Interface mutations in a minibinder against a bacterial lectin

The target is a bacterial lectin.

Target sequence: MALTVIRTARPSPAWQESYVRVKKGQRLVIDGEGAWSPDLQNRTGWCGADGLPKTPGSNDYLLPGTNIGALIAKIGNTVFAVGSRYDNPAPDDGVIFLAMNESPHNNNQAGSLLAQIIIFDDK

Starting binder sequence: DNLLLGRAVGRMMEHILEGLVYSKERARAASLKATEIFLEVRTPEELKARIDEIVEIFPEELRERYREAMLRDVEEAVREAEEERQ

Folding the sequences together gives this model.
């Protein structure tokens, strides 16, 4: 059937281990709920899991080209955008790590998200 | 005082998600309410006055606990801001 877990995602560029393992190709759903900010002083810089609209991160960010503040994941050697909902096969084998798409050199984040991770068996 | 208010709302958001961890609908509603309030308020007093709008979304048995937690979040952010201005 499916494994469902809930994890808190901190607004950090440091990869956060979910302690959930997948195999490449398993259907994986990750939902992000809540609000966080990559720039806690900026009143319009608070966002959900999709990050700041139309604000792609530069090469200094964990996932360049994806909106700053977006919920992102890493499995094995693959980093990918989650946003408010990811529903695709797992792109790699390994443990799921979560982070905010942010520069590792920044430390002005606030807030939190809940990430619901659902992994489907083939049967 | 955007820094102070941002810290307060950030801590409040952590409490919202902790208290509503098993009700995604309530967690979403409370999170959206908190960010709406942050866009509208200008002072810590205004933020404190709006906490009940967030708490009303919680199950009744949790409301007093999280109301007090969020009031403390604002007070802590105020204290930190004052310390940094010295």
């Amino acid at each position: 059937m499916a494994l469902t877990v809930i994890r808190t995602a901190r607004p950090s560029p440091a990869w956060q281990e979910s302690y959930v393992r997948v195999k490449k190709g398993q259907r994986l759903v990750i939902d992000g709920e809540g609000a966080w900010s990559p720039d806690l002083q900026n009143r319009t810089g608070w966002c959900g899991a999709d990050g700041l609209p139309k604000t792609p991160g530069s090469n200094d960010y964990l996932l360049p080209g994806t909106n700053i503040g977006a919920l992102i994941a890493k499995i094995g050697n693959t980093v990918f955008a989650v946003g408010s909902r990811y529903d695709n096969p797992a792109p790699d084998d390994g443990v799921i790590f979560l982070a905010m798409n942010e520069s590792p050199h920044n430390n002005n984040q606030a807030g939190s998200l809940l990430a619901q991770i659902i992994i489907f068996d083939d049967k | 005082d955007n820094l102070l208010l941002g810290r307060a709302v950030g801590r409040m958001m952590e409490h919202i998600l902790e208290g509503l961890v098993y009700s995604k609908e309530r967690a979403r509603a409370a999170s959206l309410k908190a960010t709406e309030i942050f866009l509208e308020v200008r002072t810590p007093e205004e933020l404190k006055a709006r906490i009940d709008e967030i708490v009303e979304i919680f199950p009744e048995e949790l409301r007093e606990r999280y109301r007090e937690a969020m009031l403390r979040d604002v007070e802590e952010a105020v204290r930190e801001a004052e310390e940094e201005r010295q």

All structures and binding outcomes described here are computed predictions, not measurements.

Should the binder carry p.Leu39Asp, its affinity is predicted to fall. Leu39, in helix 2, rests against target Arg43 and Thr44, whereas the aspartate candidate has no reliable bound structure. A carboxylate might seem a natural partner for arginine, but nonpolar packing appears to matter more here. The starting design remains the template, the best design so far and the basis of the next candidate.

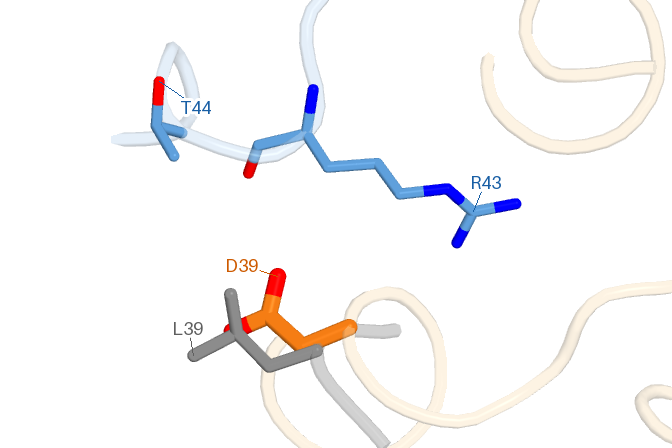
The p.Leu39Asp site, with the old side chain in gray, the new one in orange, and target Arg43 and Thr44 in blue. In every panel, a dashed line is a polar contact in that particular model; only those that persist from model to model count as bonds in the text.

Introducing p.Met13Gln decreases predicted affinity. Met13, in helix 1, lies against target Ala35, and with glutamine the binder cannot be placed with confidence. The side chains are similar in size, which suggests that the polar amide is poorly tolerated on this nonpolar patch.

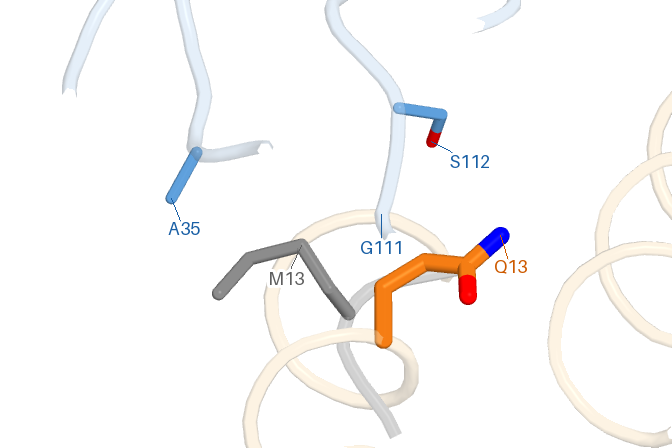
The p.Met13Gln site with target Ala35, Gly111 and Ser112.

Benchmarked against the template, p.Met13Ile ranks far higher for predicted binding. Isoleucine keeps the contact with target Ala35 and adds Trp46, perhaps because a branched, less flexible hydrocarbon fits well beside the indole ring. Elsewhere, binder Arg28 gains a salt bridge to target Glu33 and binder Leu39 a backbone hydrogen bond to target Arg43, while binder Asn2 leaves target Gln41. This candidate becomes the template.

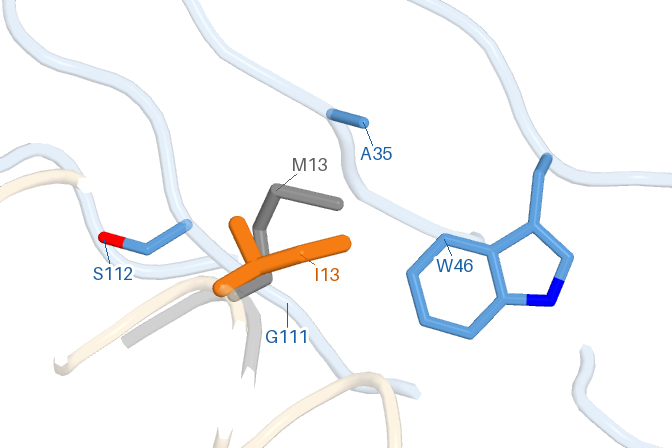
The p.Met13Ile site with target Ala35, Trp46, Gly111 and Ser112.

The modelled effect of p.Gly6Leu + p.Glu14Gln is a large loss of affinity. Binder Gly6 only grazes target Leu40, Trp46 and Ala110, as binder Glu14 does target Gly111 and Ser112. The candidate yields no dependable complex. Leucine may crowd a space that glycine leaves open, but neither mutation is tested alone.

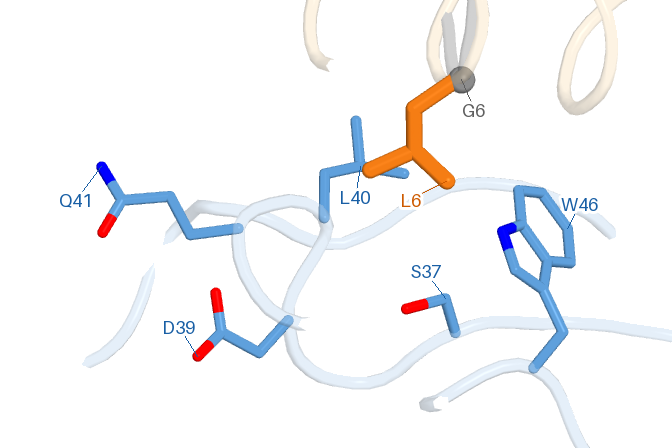
The p.Gly6Leu site, with the candidate overlaid on the template's pose, beside target Ser37, Asp39, Leu40, Gln41 and Trp46.

Should the binder carry p.Val21Arg, its affinity is expected to rise. Val21, in the loop between helices 1 and 2, touches target Ile6 and Leu114. Arginine still leans on Leu114 and hydrogen bonds to the Ile6 backbone, as suits a long chain with a polar tip. Binder Tyr22 also regains its starting contact with target Ile6. The mutation is carried forward.

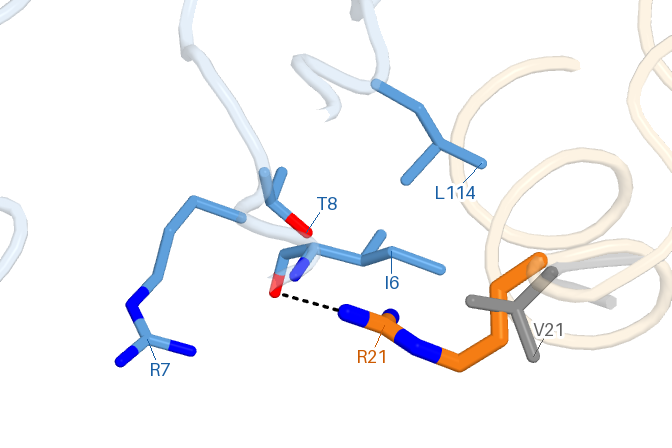
The p.Val21Arg site with target Ile6, Arg7, Thr8 and Leu114.

Introducing p.Arg28Asn + p.Ser31Phe sharply decreases predicted affinity. Binder Arg28 and Ser31 sit against target Glu33 and Gly34, respectively, and the candidate has no trustworthy placement. Losing a positive charge beside the glutamate, forcing a ring against the target backbone, or both could be responsible.

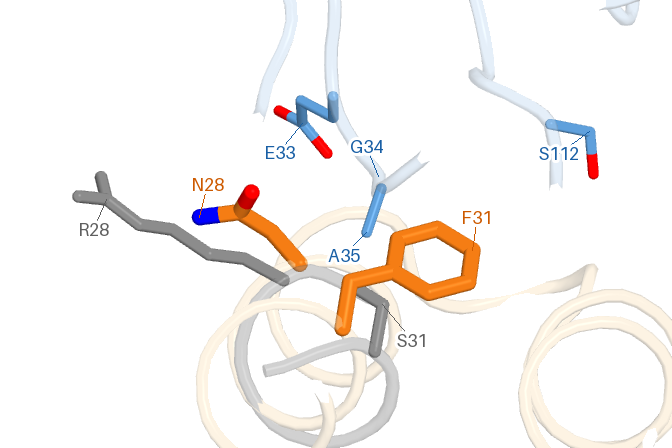
The p.Arg28Asn + p.Ser31Phe sites with target Glu33, Gly34, Ala35 and Ser112.

Compared with the template, p.Leu3Ile ranks about equally for predicted binding. Isoleucine retains target Leu40 and adds Gln41, while binder Leu39 stops packing against target Arg43. Either hydrophobic isomer seems adequate, and the template keeps Leu3.

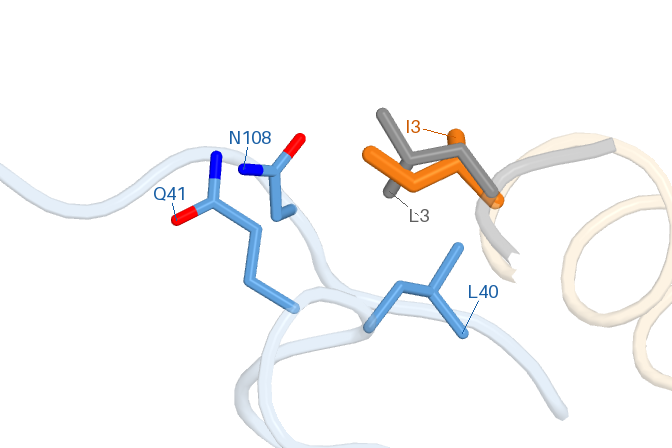
The p.Leu3Ile site with target Leu40, Gln41 and Asn108.

The effect of p.Leu39Ile is to lower computed affinity. Leucine's packing with target Arg43 and Thr44 and its backbone hydrogen bond give way to a glancing contact with Arg43. Hydrophobicity alone is apparently insufficient, and branching nearer the backbone may spoil the fit.

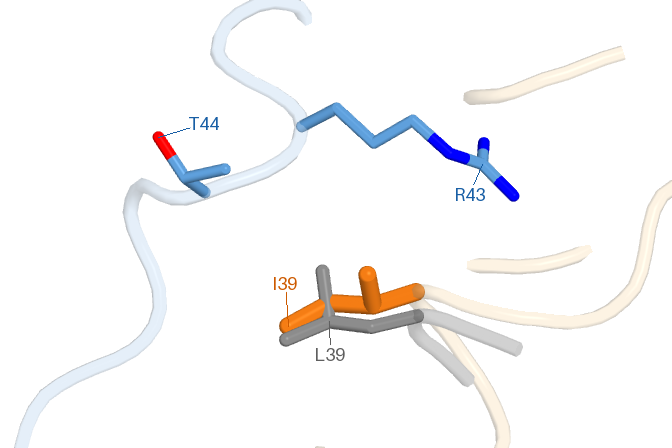
The p.Leu39Ile site with target Arg43 and Thr44.

Should the binder carry p.Ile13Met + p.Ser31Ile, its affinity is predicted to fall steeply. Methionine still meets target Ala35 and Trp46, but binder Ile31 only skims target Gly34, Cys47 and Gly48. The binder shifts: its Leu17 loses target Ser112 and Leu113, its Asn2 trades a hydrogen bond with target Arg43 for one with the Gln41 backbone, and its Gly6 gains a backbone hydrogen bond to target Trp46. Bulk at position 31 could cause the shift, although that mutation is not isolated.

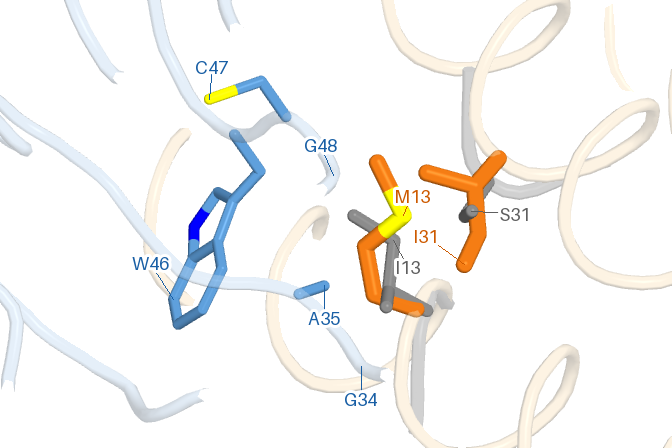
The p.Ile13Met + p.Ser31Ile sites, with the old binder overlaid on the new pose, beside target Gly34, Ala35, Trp46, Cys47 and Gly48.

Introducing p.Lys24Tyr greatly decreases modelled affinity. Tyrosine lies against target Glu33, Leu114 and Gln116 but cannot reproduce lysine's salt bridge to target Asp31. Binder Arg21 also loses its hold on target Ile6 and Leu114, and binder Leu39 its backbone hydrogen bond. Neither the ring's packing nor new contacts between binder Asn2 and target Gln41 appear to compensate.

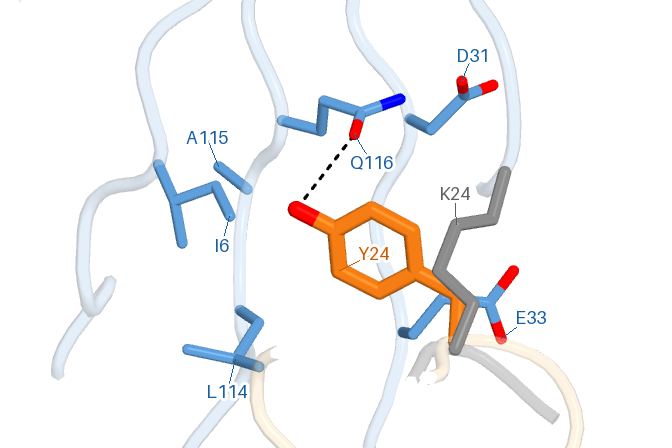
The p.Lys24Tyr site with target Ile6, Asp31, Glu33, Leu114, Ala115 and Gln116.

Benchmarked against the template, p.Arg21Met + p.Leu39Gln ranks lower for predicted binding. The methionine merely brushes target Ile6 and Leu114, and the glutamine does the same at target Arg43 and Thr44. Each position gives up packing and a hydrogen bond, so either may contribute.

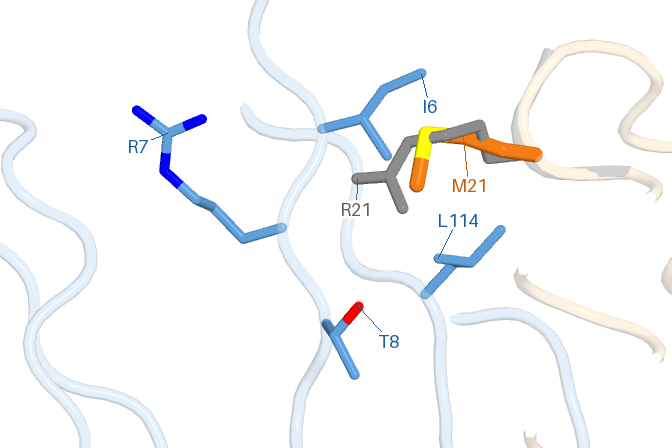
The p.Arg21Met site with target Ile6, Arg7, Thr8 and Leu114.

The predicted consequence of p.Leu39Ala is weaker binding. Alanine scarcely reaches target Arg43, and both the Thr44 contact and the backbone hydrogen bond disappear. A methyl group is probably too short to cover this target loop.

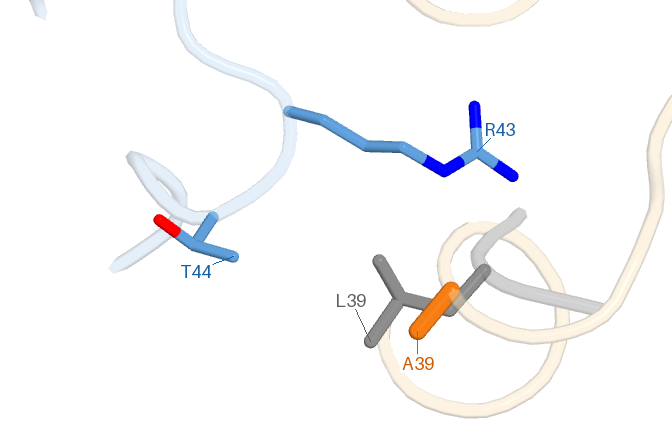
The p.Leu39Ala site with target Arg43 and Thr44.

Should the binder carry p.Leu39Thr, its affinity is expected to fall. Threonine, shorter and more polar than leucine, keeps only a faint contact with target Arg43. Farther away, binder Arg21 loses its hydrogen bond to target Ile6, and binder Lys24 its packing with target Glu33. The substitutions at position 39 together suggest a preference for leucine's particular reach and shape.

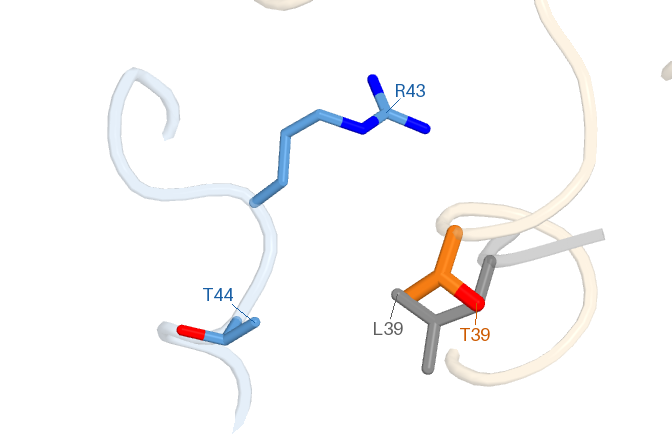
The p.Leu39Thr site with target Arg43 and Thr44.

Introducing p.Ala27Val + p.Thr35Val increases predicted affinity. Binder Ala27 has no consistent partner, whereas Val27 reaches target Glu33. Binder Val35 meets target Trp46 as threonine does, with a methyl replacing the hydroxyl. The added nonpolar surface plausibly improves the fit of helix 2, though the two contributions cannot be separated. Binder Leu17 loses contact with target Gly34. Both mutations enter the template.

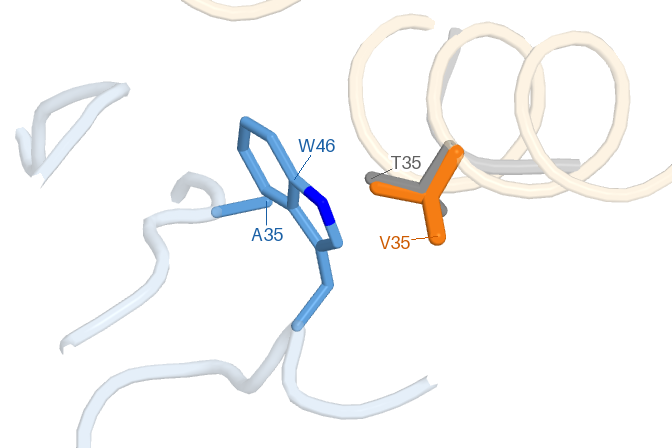
The p.Thr35Val site with target Ala35 and Trp46.

Relative to the template, p.Asn2Gln + p.Gly10Tyr ranks far lower for computed binding. Binder Asn2 hydrogen bonds to target Arg43 and the Leu40 backbone, and the longer glutamine keeps neither bond. The tyrosine presses against target Leu40, Ala110 and Gly111, while binder Ile13 loses target Ala35. The missing bonds, crowding by the ring, or both may explain the drop.

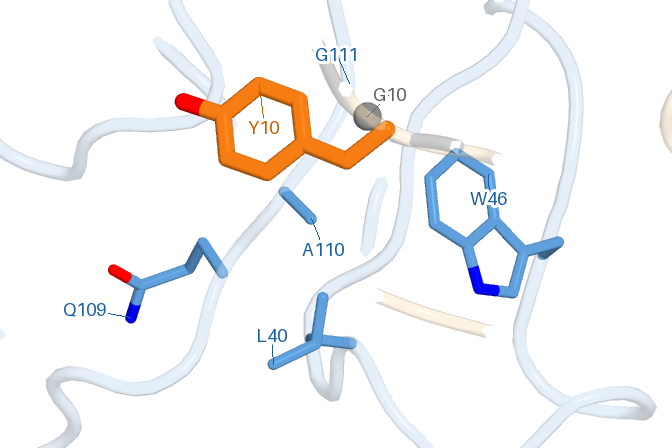
The p.Gly10Tyr site with target Leu40, Trp46, Gln109, Ala110 and Gly111.

The effect of p.Val35Arg is to lower predicted affinity. Arginine keeps target Trp46, hydrogen bonds to its backbone and adds Ala35 and Cys47. However, binder Ile13 exchanges target Trp46 for Gly111. Disturbing that packing, or placing a charge on a nonpolar patch, may cost more than the new contacts return.

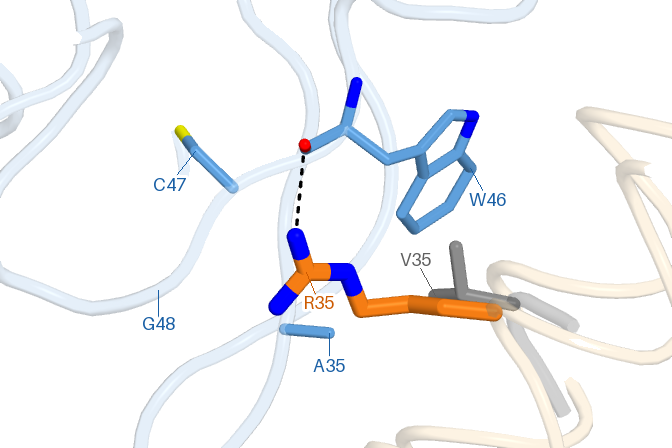
The p.Val35Arg site with target Ala35, Trp46, Cys47 and Gly48.

Should the binder carry p.Ile13Met alone, its affinity is predicted to fall. Methionine touches target Ala35 and Gly111 but gives up Trp46. This supports the inference that isoleucine's advantage lies in its fit against the tryptophan.

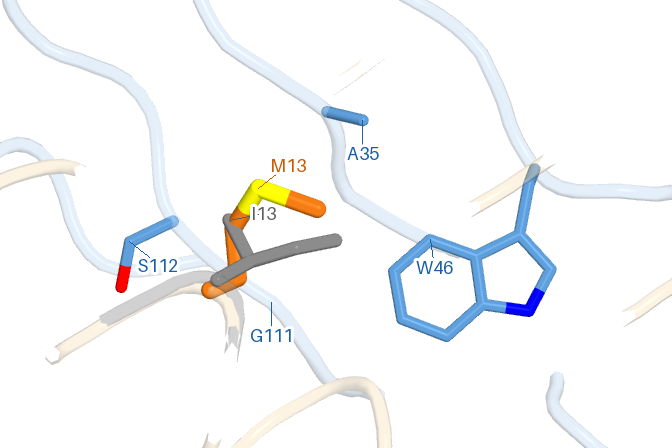
The p.Ile13Met site with target Ala35, Trp46, Gly111 and Ser112.

Introducing p.Arg21Ile leaves modelled affinity about unchanged. In this template, binder Arg21 rests on target Leu114 without its earlier hydrogen bond, while isoleucine contacts both Leu114 and Ile6. A positive charge therefore seems dispensable, although the contacts do not explain why valine, with the same partners as isoleucine, ranks below arginine. The template keeps Arg21.

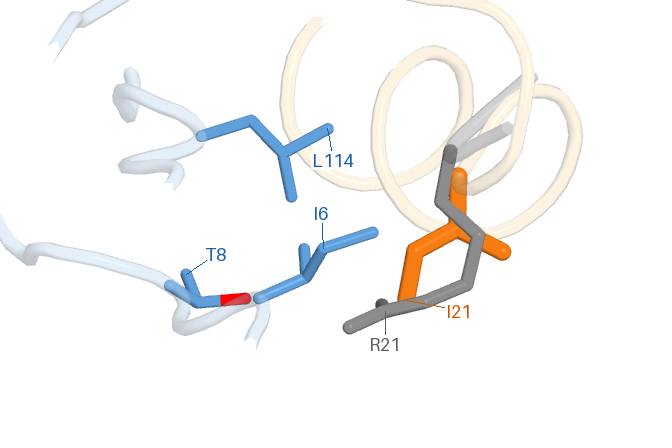
The p.Arg21Ile site with target Ile6, Thr8 and Leu114.

The best design overall carries p.Met13Ile + p.Val21Arg + p.Ala27Val + p.Thr35Val. It ranks far above the starting binder for predicted binding, and its interface is modelled with confidence.

Final binder sequence: DNLLLGRAVGRMIEHILEGLRYSKERVRAASLKAVEIFLEVRTPEELKARIDEIVEIFPEELRERYREAMLRDVEEAVREAEEERQ

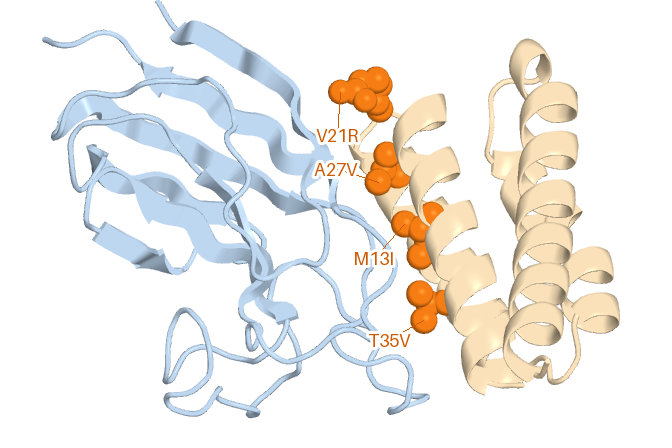
The final complex, with the target in pale blue, the binder in pale orange and the side chains that differ from the start as orange spheres.

Against this lectin, the predictions favor compact hydrophobic side chains around target Ala35 and Trp46, particularly binder Ile13, with Val9, Val35 and Phe38 also meeting the tryptophan. Binder Val27 and Val35 are supported as a pair. At the target's Arg43 loop, binder Leu39 outranks every replacement tried, and Asn2 supplies hydrogen bonds. Along the target's strands, the favored arrangement pairs binder Lys24 with target Asp31 and covers target Leu114 with binder Leu17 and either arginine or isoleucine at position 21. Binder position 3 accepts leucine or isoleucine.

The predictions disfavor glutamine or methionine at binder position 13, tyrosine at 24, arginine at 35, and short, polar or beta-branched residues at 39. They also suggest keeping binder positions 6, 10 and 31 small, though that evidence comes only from paired mutations.